# Mutating a nanobody against a YciI family protein

The target was a YciI family protein from Amycolatopsis: MWYLTIQRWTGDRQKALSELVEDHLAWMAEQLRAGNVLLAGPSADMELGIVVFRAENQAEADELCRADPFVAAGYREFDLIAWDVHQLFGVNASRLPPRTGNSTGPGS

The starting binder was a 125-residue nanobody: QVQLVESGGGSVQAGGSLRLSCAASGQTLSNLNLGWFRQAPGKEREGVAALLPSFGFEYYADSVKGRFTVSLDNAKNTVYLQMNSLKPEDTALYYCAAAGPFSFFKLDSSRFVYWGQGTQVTVSA

Backbone model:
Amino acid sequence: MWYLTIQRWTGDRQKALSELVEDHLAWMAEQLRAGNVLLAGPSADMELGIVVFRAENQAEADELCRADPFVAAGYREFDLIAWDVHQLFGVNASRLPPRTGNSTGPGS
Amino acid sequence: QVQLVESGGGSVQAGGSLRLSCAASGQTLSNLNLGWFRQAPGKEREGVAALLPSFGFEYYADSVKGRFTVSLDNAKNTVYLQMNSLKPEDTALYYCAAAGPFSFFKLDSSRFVYWGQGTQVTVSA
């Protein structure tokens, strides 16, 4: 089952980053190594963390999110959405449809 | 693979300013761990500043805090080091470095993978 989590700051961002950013990045790297993460990154304004990942059920997905050092220490909170993904284009950009009204080419 | 090319070094009198640039090719810097390091003659390489763009997080050595500022221009794929209030002890060969996105090494040079060739900064009394 796919899950979408949206993570936002509720505590002191600078303190969390200074103290826990390495632990947070190690937590994310472990999920990527395990093959659980499809997409991950910040929102463009860097206010949100956004991850699309797989888990066996919602209890496991919730446990994974709570294991994030930022969440566990109370600096971030998260929303968790079970996502029944019906359409998936591959990560290969050559399988994306051309954008409407543009000339086609690499990166357009 | 990431190729890094520093520029903007030179000679300046104490109290002056310089801006170093580090242009990258082969990969977007905004998803990397970025750092500036320096090595003076007869001394070990030391960390100056680090940037984790994913969080907008900046980290500075105590010796440069308040005088130096690291920044990233995403459109130019270029990281900068603005150096103000320069002192003779800032004289060194300055290196730009990068590492993968899943660790923030602060100023630990042993953890950085990609390195530029360096640009010389000389601060005269």

The site was largely helical and hydrophobic, including target Leu17, Val21, Leu25, Met28 and Phe70, along with polar Ser18 and acidic Glu22. The nanobody met it with Phe55 and Phe57 in its CDR2 loop and Phe102 and Phe104 in CDR3. Numbering runs sequentially along each chain, without an antibody scheme. All structures and binding outcomes here were computed rather than measured.

## Gly56→His + Phe104→Val

What Gly56→His + Phe104→Val did, basically, was leave predicted binding about as it was. In CDR2, His56 lost glycine's faint contact with target Met46, while binder Ser54 settled against target Pro42. Position 104 shifted from target Val21 to Glu22. The starting design remained the running best.

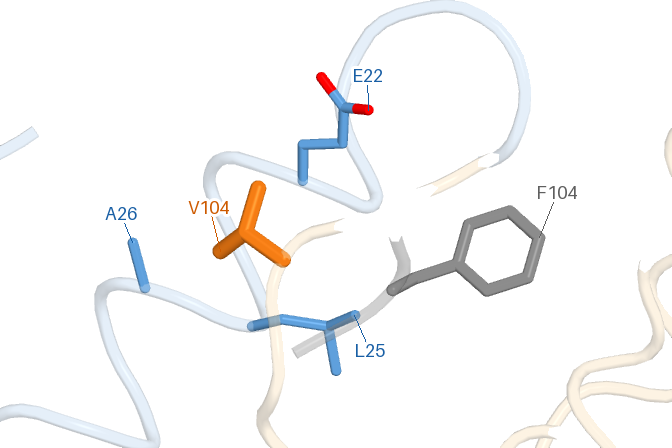
Phe104→Val near target Glu22, Leu25 and Ala26, with the old binder overlaid on the new pose (old side chain gray, new orange, target blue). In every panel, a dashed line is a polar contact in that particular model; the text counts only contacts that most of the models share.

## Phe55→Val + Pro101→Met

The computed binding call for Phe55→Val + Pro101→Met was a large loss. Phe55 had nestled among target Trp9, Leu17, Val21, His24 and Phe70, whereas CDR3's Pro101 only grazed target Leu25. The mutant could not be placed reliably. Valine may have been too small for that pocket, although removing proline could also have disturbed CDR3.

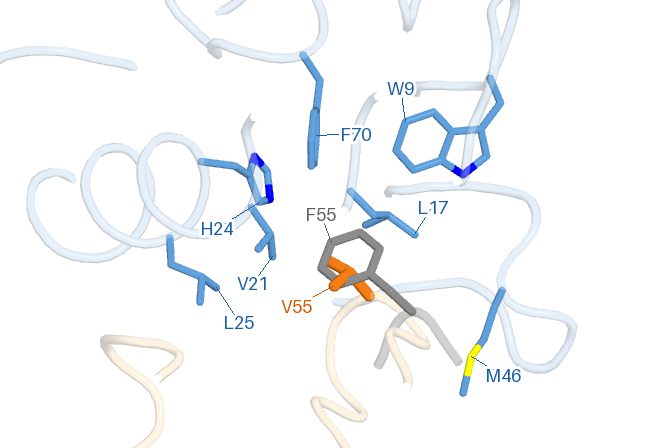
Phe55→Val among target Trp9, Leu17, Val21, His24 and Phe70.

## Phe57→His + Phe104→Ile

Engineered into the running best, Phe57→His + Phe104→Ile greatly loosened predicted binding. Phe57 had rested on target Leu17 and Ser18, and Phe104 on target Val21. No convincing complex emerged afterward. Polar histidine may suit leucine poorly, but either mutation could have contributed.

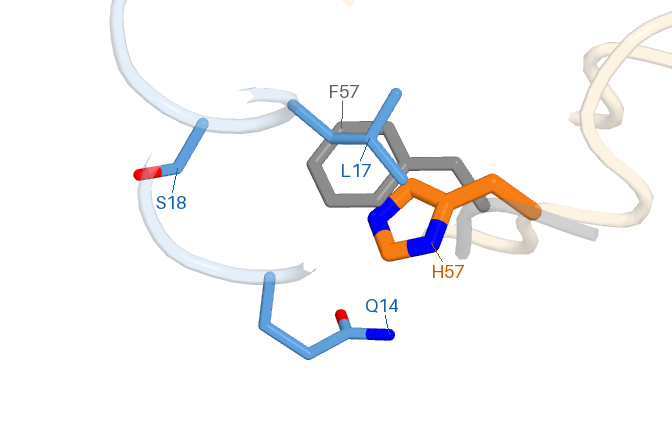
Phe57→His beside target Gln14, Leu17 and Ser18.

## Pro53→Gly + Ser103→Leu

The modelled outcome for Pro53→Gly + Ser103→Leu, compared with the running best, was a large loss. The original residues only brushed target Met46 and Leu25, respectively, and the mutant's placement was uncertain. Such light contacts explained little, though glycine might have slackened CDR2 or leucine crowded CDR3.

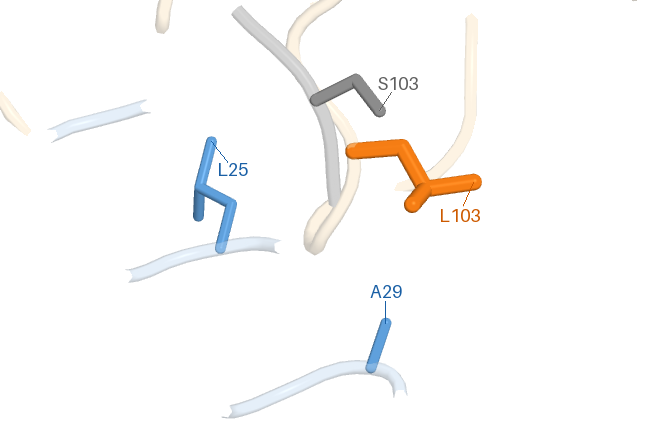
Ser103→Leu near target Leu25 and Ala29.

## Ser54→Asn + Phe104→Tyr

What Ser54→Asn + Phe104→Tyr did was sharply reduce predicted binding. Ser54 had lightly touched target Pro42 and Met46, while Phe104 lay against target Val21. Both replacements added polar bulk near nonpolar surface, but there was no dependable structure to show whether that mattered.

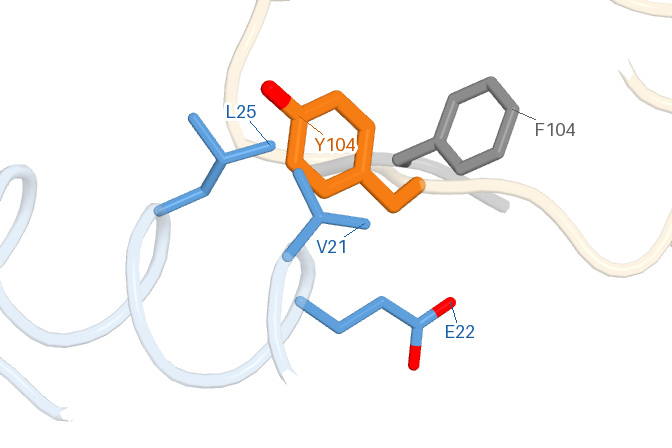
Phe104→Tyr overlaid on the earlier pose, with target Val21, Glu22 and Leu25.

## Glu58→Thr + Phe102→Leu + Lys106→Arg + Val113→Asp

The computed binding call for Glu58→Thr + Phe102→Leu + Lys106→Arg + Val113→Asp was a gain, making this mutant the running best. Leu102 kept phenylalanine's hydrophobic contacts with target Met28, Ala29 and Leu32. In CDR3, Lys106 had only skimmed target Ser18 and Glu22, but Arg106 formed a salt bridge and a backbone hydrogen bond with Glu22.

Binder Ser54 also gained packing against target Pro42, and binder Phe104 against target Glu22. Positions 58 and 113 made no lasting contact before or after. The new charge pair was a plausible contributor, although all four mutations arrived together.

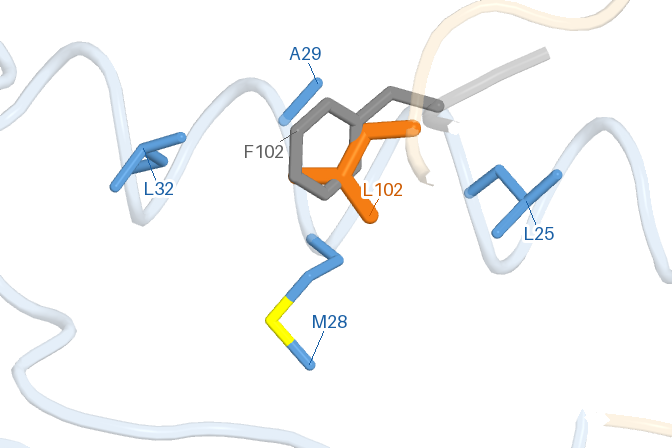
Phe102→Leu beside target Leu25, Met28, Ala29 and Leu32.

## Phe57→Met

Introduced into the running best, Phe57→Met greatly weakened predicted binding. The ring had by now covered target Leu17, Ser18 and Val21, whereas methionine reached only Leu17. Hydrophobicity alone was apparently insufficient without phenylalanine's broad, rigid face.

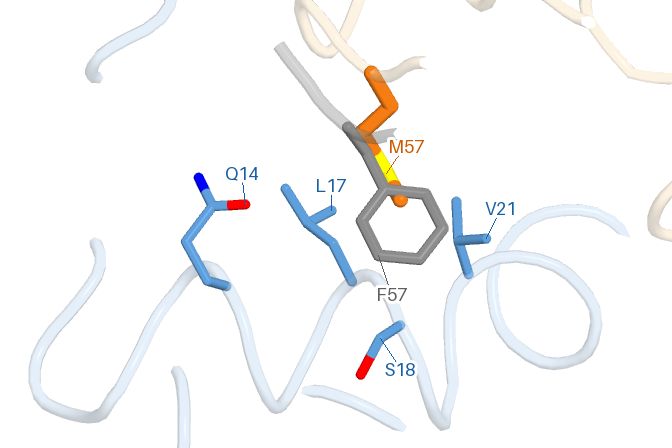
Phe57→Met near target Leu17, Ser18 and Val21.

## Phe57→Leu + Pro101→Gly + Phe105→Trp + Arg106→Pro

Against the running best, the predicted outcome for Phe57→Leu + Pro101→Gly + Phe105→Trp + Arg106→Pro was a large loss. No trustworthy arrangement was found. The mutations removed the ring lying on target Leu17, Ser18 and Val21, enlarged the ring beside target Glu22, and eliminated the charge paired with that glutamate. Exchanging prolines may also have reshaped CDR3, so no single cause stood out.

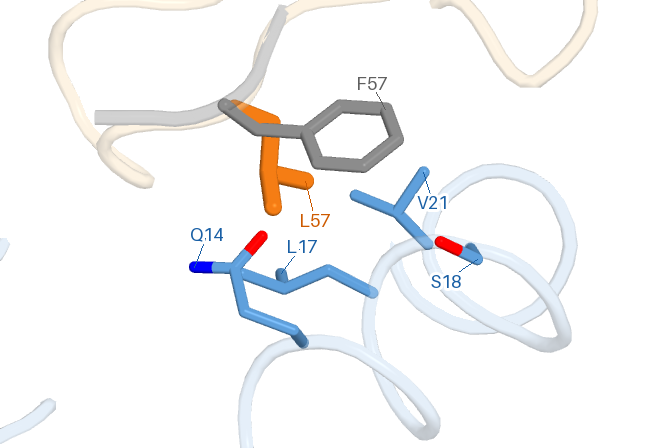
Phe57→Leu overlaid on the earlier pose, with target Leu17, Ser18 and Val21.

## Leu102→Ile + Arg106→Lys

In essence, Leu102→Ile + Arg106→Lys reduced predicted binding. Ile102 still met target Met28, Ala29 and Leu32. Lys106 hydrogen-bonded to the backbone of target Ser18 but lost arginine's bonds to Glu22. Arginine's forked guanidinium group may fit that carboxylate better, although isoleucine's branching could also have cost something.

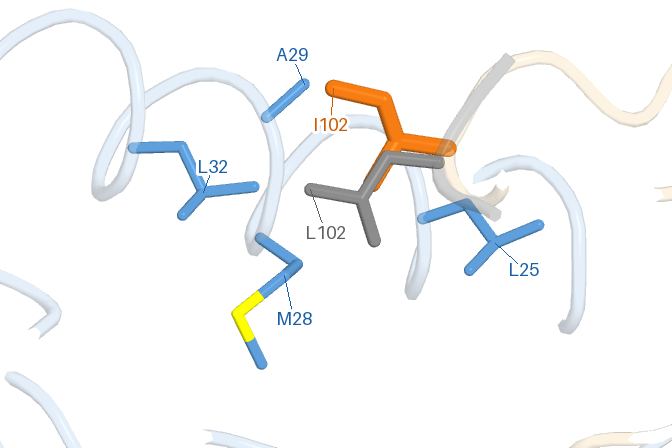
Leu102→Ile beside target Met28, Ala29 and Leu32.

## Ser54→Gly + Gly56→Asn

The modelled binding call for Ser54→Gly + Gly56→Asn was essentially no change, and neither was kept. Gly54 retained only a light touch on target Pro42, while Asn56 leaned more fully on target Met46. These CDR2 changes may have offset each other.

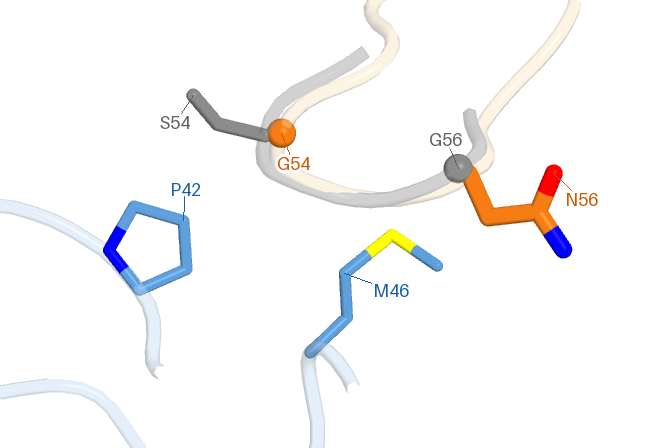
Ser54→Gly + Gly56→Asn near target Pro42 and Met46.

## Phe104→Ile

Built into the running best, Phe104→Ile loosened predicted binding. Phenylalanine had spanned target Glu22 and Leu25, a helical turn apart, but isoleucine kept only Glu22. In this background, the shorter side chain apparently gave up useful hydrophobic contact.

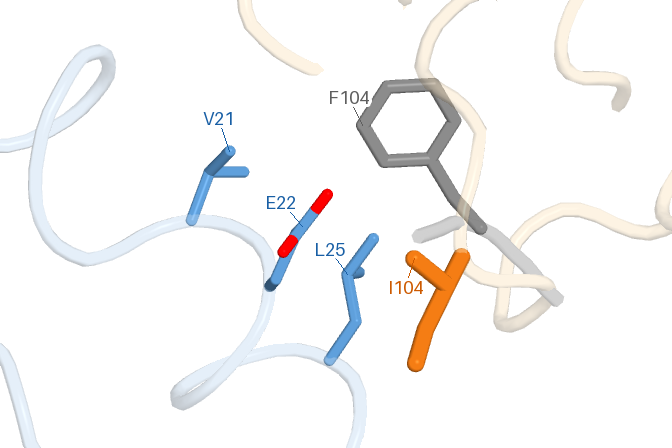
Phe104→Ile beside target Val21, Glu22 and Leu25.

## Phe57→Gly

The computed outcome for Phe57→Gly, relative to the running best, was a large loss. Glycine left no side chain to cover target Leu17, Ser18 and Val21, and the binder found no clear position. As with methionine, this suggested a need for the ring.

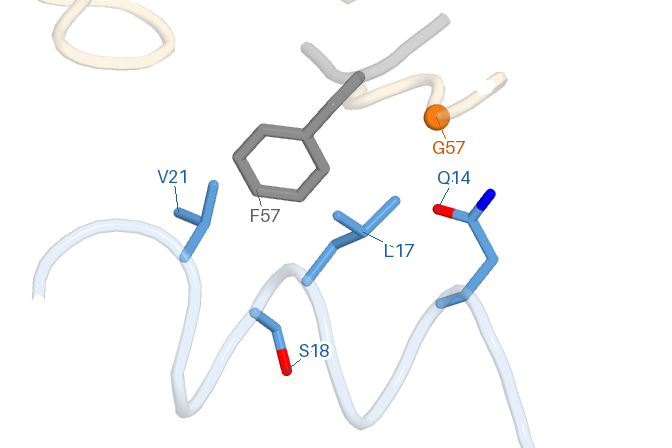
Phe57→Gly near target Leu17, Ser18 and Val21.

## Ser54→Leu

What Ser54→Leu did was reduce predicted binding. Leucine still lay against target Pro42, but binder Phe104 moved from target Glu22 to Val21. Extra bulk in CDR2 may therefore have shifted how CDR3 sat.

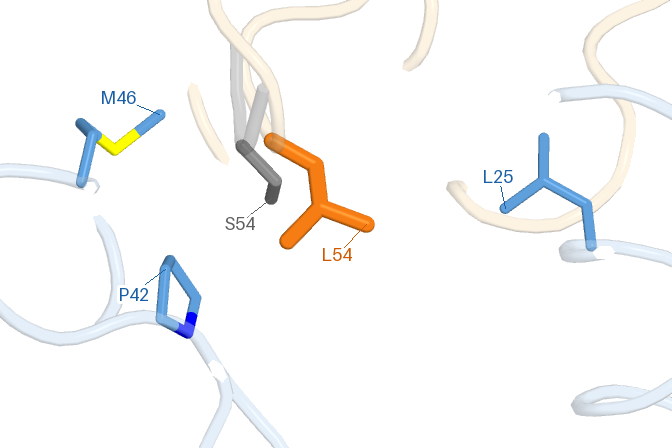
Ser54→Leu among target Leu25, Pro42 and Met46.

## Ser54→Thr + Phe104→Tyr + Phe105→Lys + Arg106→Tyr

The predicted binding call for Ser54→Thr + Phe104→Tyr + Phe105→Lys + Arg106→Tyr was a large loss. Thr54 and Lys105 preserved contact with target Pro42 and Glu22, respectively, while Tyr104 left target Glu22 and Leu25 for Val21. Tyr106 touched and hydrogen-bonded to target Ser18 and Glu22 but could not form a salt bridge, one possible cause among several.

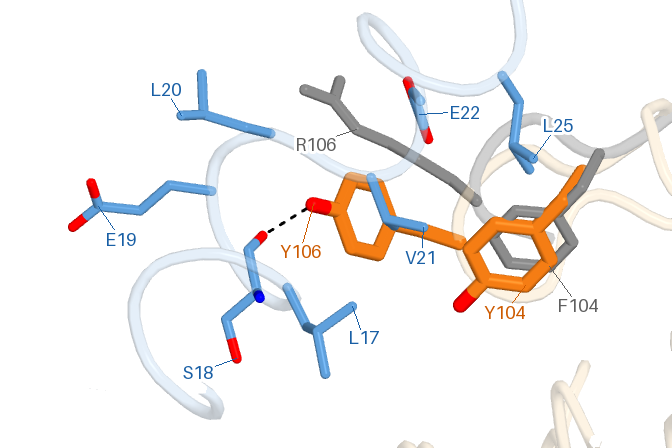
Arg106→Tyr + Phe104→Tyr near target Ser18, Val21, Glu22 and Leu25.

## Asn33→Met

Placed in the running best, Asn33→Met greatly loosened modelled binding. This CDR1 asparagine had scarcely reached target Leu25, and the mutant gave no reliable complex. Lost contact explained little, but the longer side chain may have lacked room.

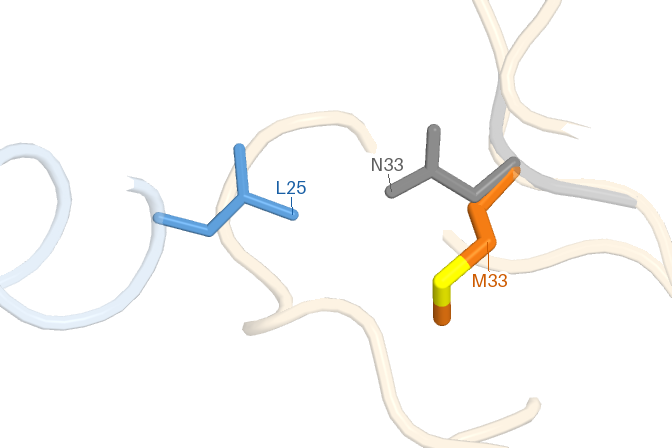
Asn33→Met overlaid on the earlier pose, with target Leu25.

## Arg106→Tyr

Compared with the running best, the predicted outcome for Arg106→Tyr was a large loss. Arginine had held target Glu22 through a salt bridge and a backbone hydrogen bond, and with neutral tyrosine the binder's placement became uncertain. This isolated mutation supported the importance of the charge pair.

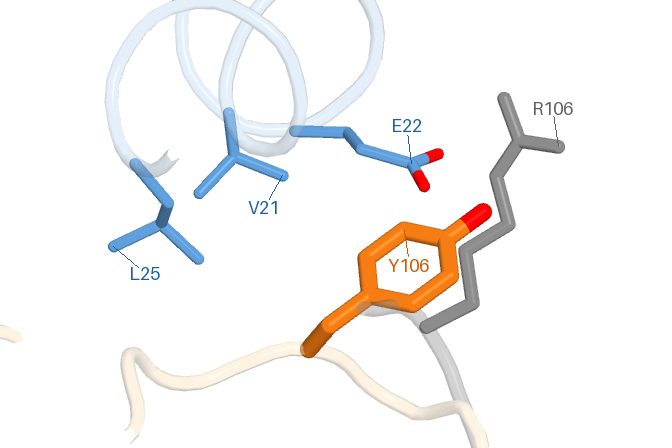
Arg106→Tyr with target Val21, Glu22 and Leu25.

## Phe104→Leu + Phe105→Thr

Put simply, Phe104→Leu + Phe105→Thr reduced predicted binding. Leu104 still reached target Glu22 and Leu25, but Thr105 lost phenylalanine's contact with Glu22. Either threonine's short reach or leucine's smaller surface could have been responsible.

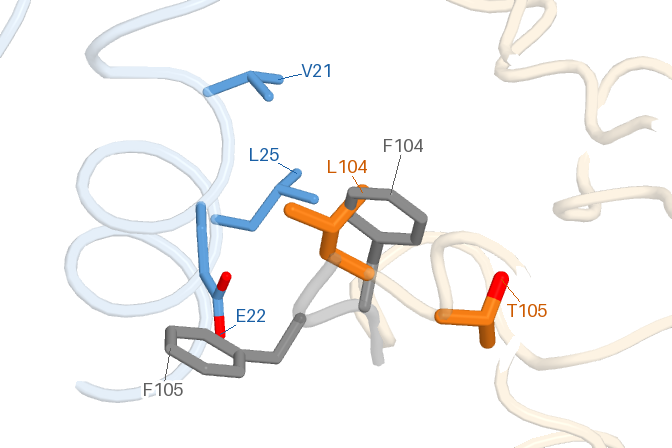
Phe104→Leu + Phe105→Thr beside target Val21, Glu22 and Leu25.

## Phe105→Arg + Ser109→Pro

The computed binding call for Phe105→Arg + Ser109→Pro was a gain, and both joined the running best. Where Phe105 had merely rested against target Glu22, Arg105 formed a salt bridge, a more natural match for an acid. Binder Arg106 also gained packing against target Ser18. Position 109 had no persistent contact either way, though proline may have stiffened CDR3.

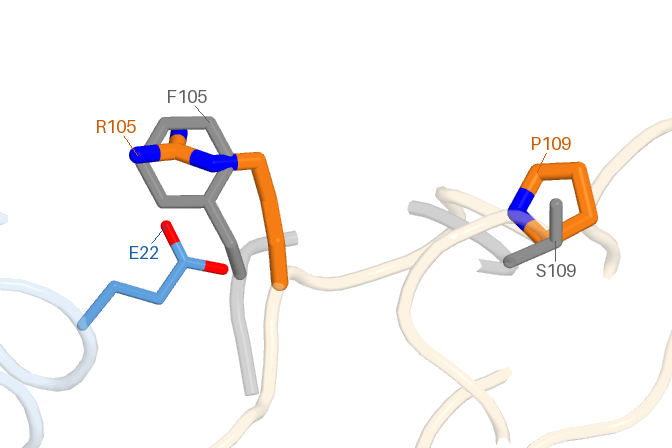
Phe105→Arg + Ser109→Pro with target Glu22.

## Asn33→Gly

Engineered into the running best, Asn33→Gly tightened predicted binding and was kept. Glycine gave up the faint contact with target Leu25. Binder Phe57 shifted from target Ser18 onto Val21, while binder Leu52 and Ser54 lost their packing against target Val21 and Pro42, respectively. These contacts did not readily explain the gain, but the contrast with methionine suggested that less bulk let the loops settle better.

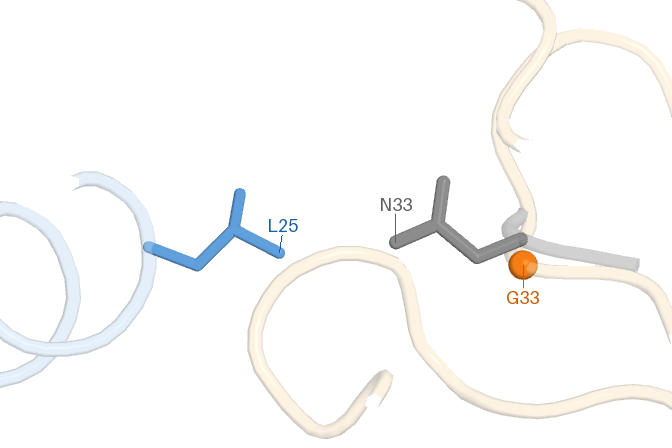
Asn33→Gly near target Leu25.

## The final design and what the target wants

The overall best carried Asn33→Gly + Glu58→Thr + Phe102→Leu + Phe105→Arg + Lys106→Arg + Ser109→Pro + Val113→Asp. Its predicted binding was far better than the starting design's, with moderate confidence in the modelled interface.

Final sequence: QVQLVESGGGSVQAGGSLRLSCAASGQTLSNLGLGWFRQAPGKEREGVAALLPSFGFTYYADSVKGRFTVSLDNAKNTVYLQMNSLKPEDTALYYCAAAGPLSFRRLDPSRFDYWGQGTQVTVSA

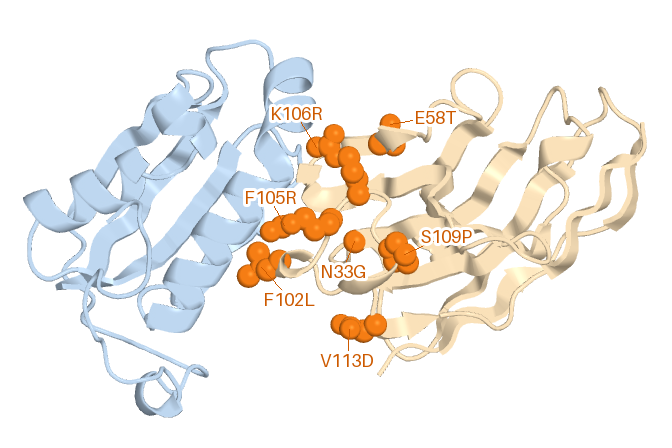
The final complex, with the target pale blue, the binder pale orange and mutated side chains as orange spheres.

The predictions favored aromatic and other hydrophobic side chains across the helical surface. In the final model, binder Phe55 lay against target Leu17, Val21, His24 and Phe70, and binder Phe57 against Leu17 and Val21. Binder Leu102 covered target Leu25, Met28 and Ala29, with binder Phe104 also on Leu25.

Beside target Glu22, they favored arginine at binder positions 105 and 106. Arg105 ended up packing against that glutamate, while Arg106 kept its salt bridge and hydrogen-bonded to the backbone of target Leu17 and Ser18.

Finally, the predictions favored keeping binder positions 33 and 54 small. The clearest things to avoid were added bulk there, removal of the Phe57 ring, isoleucine at 104 and replacement of Arg106.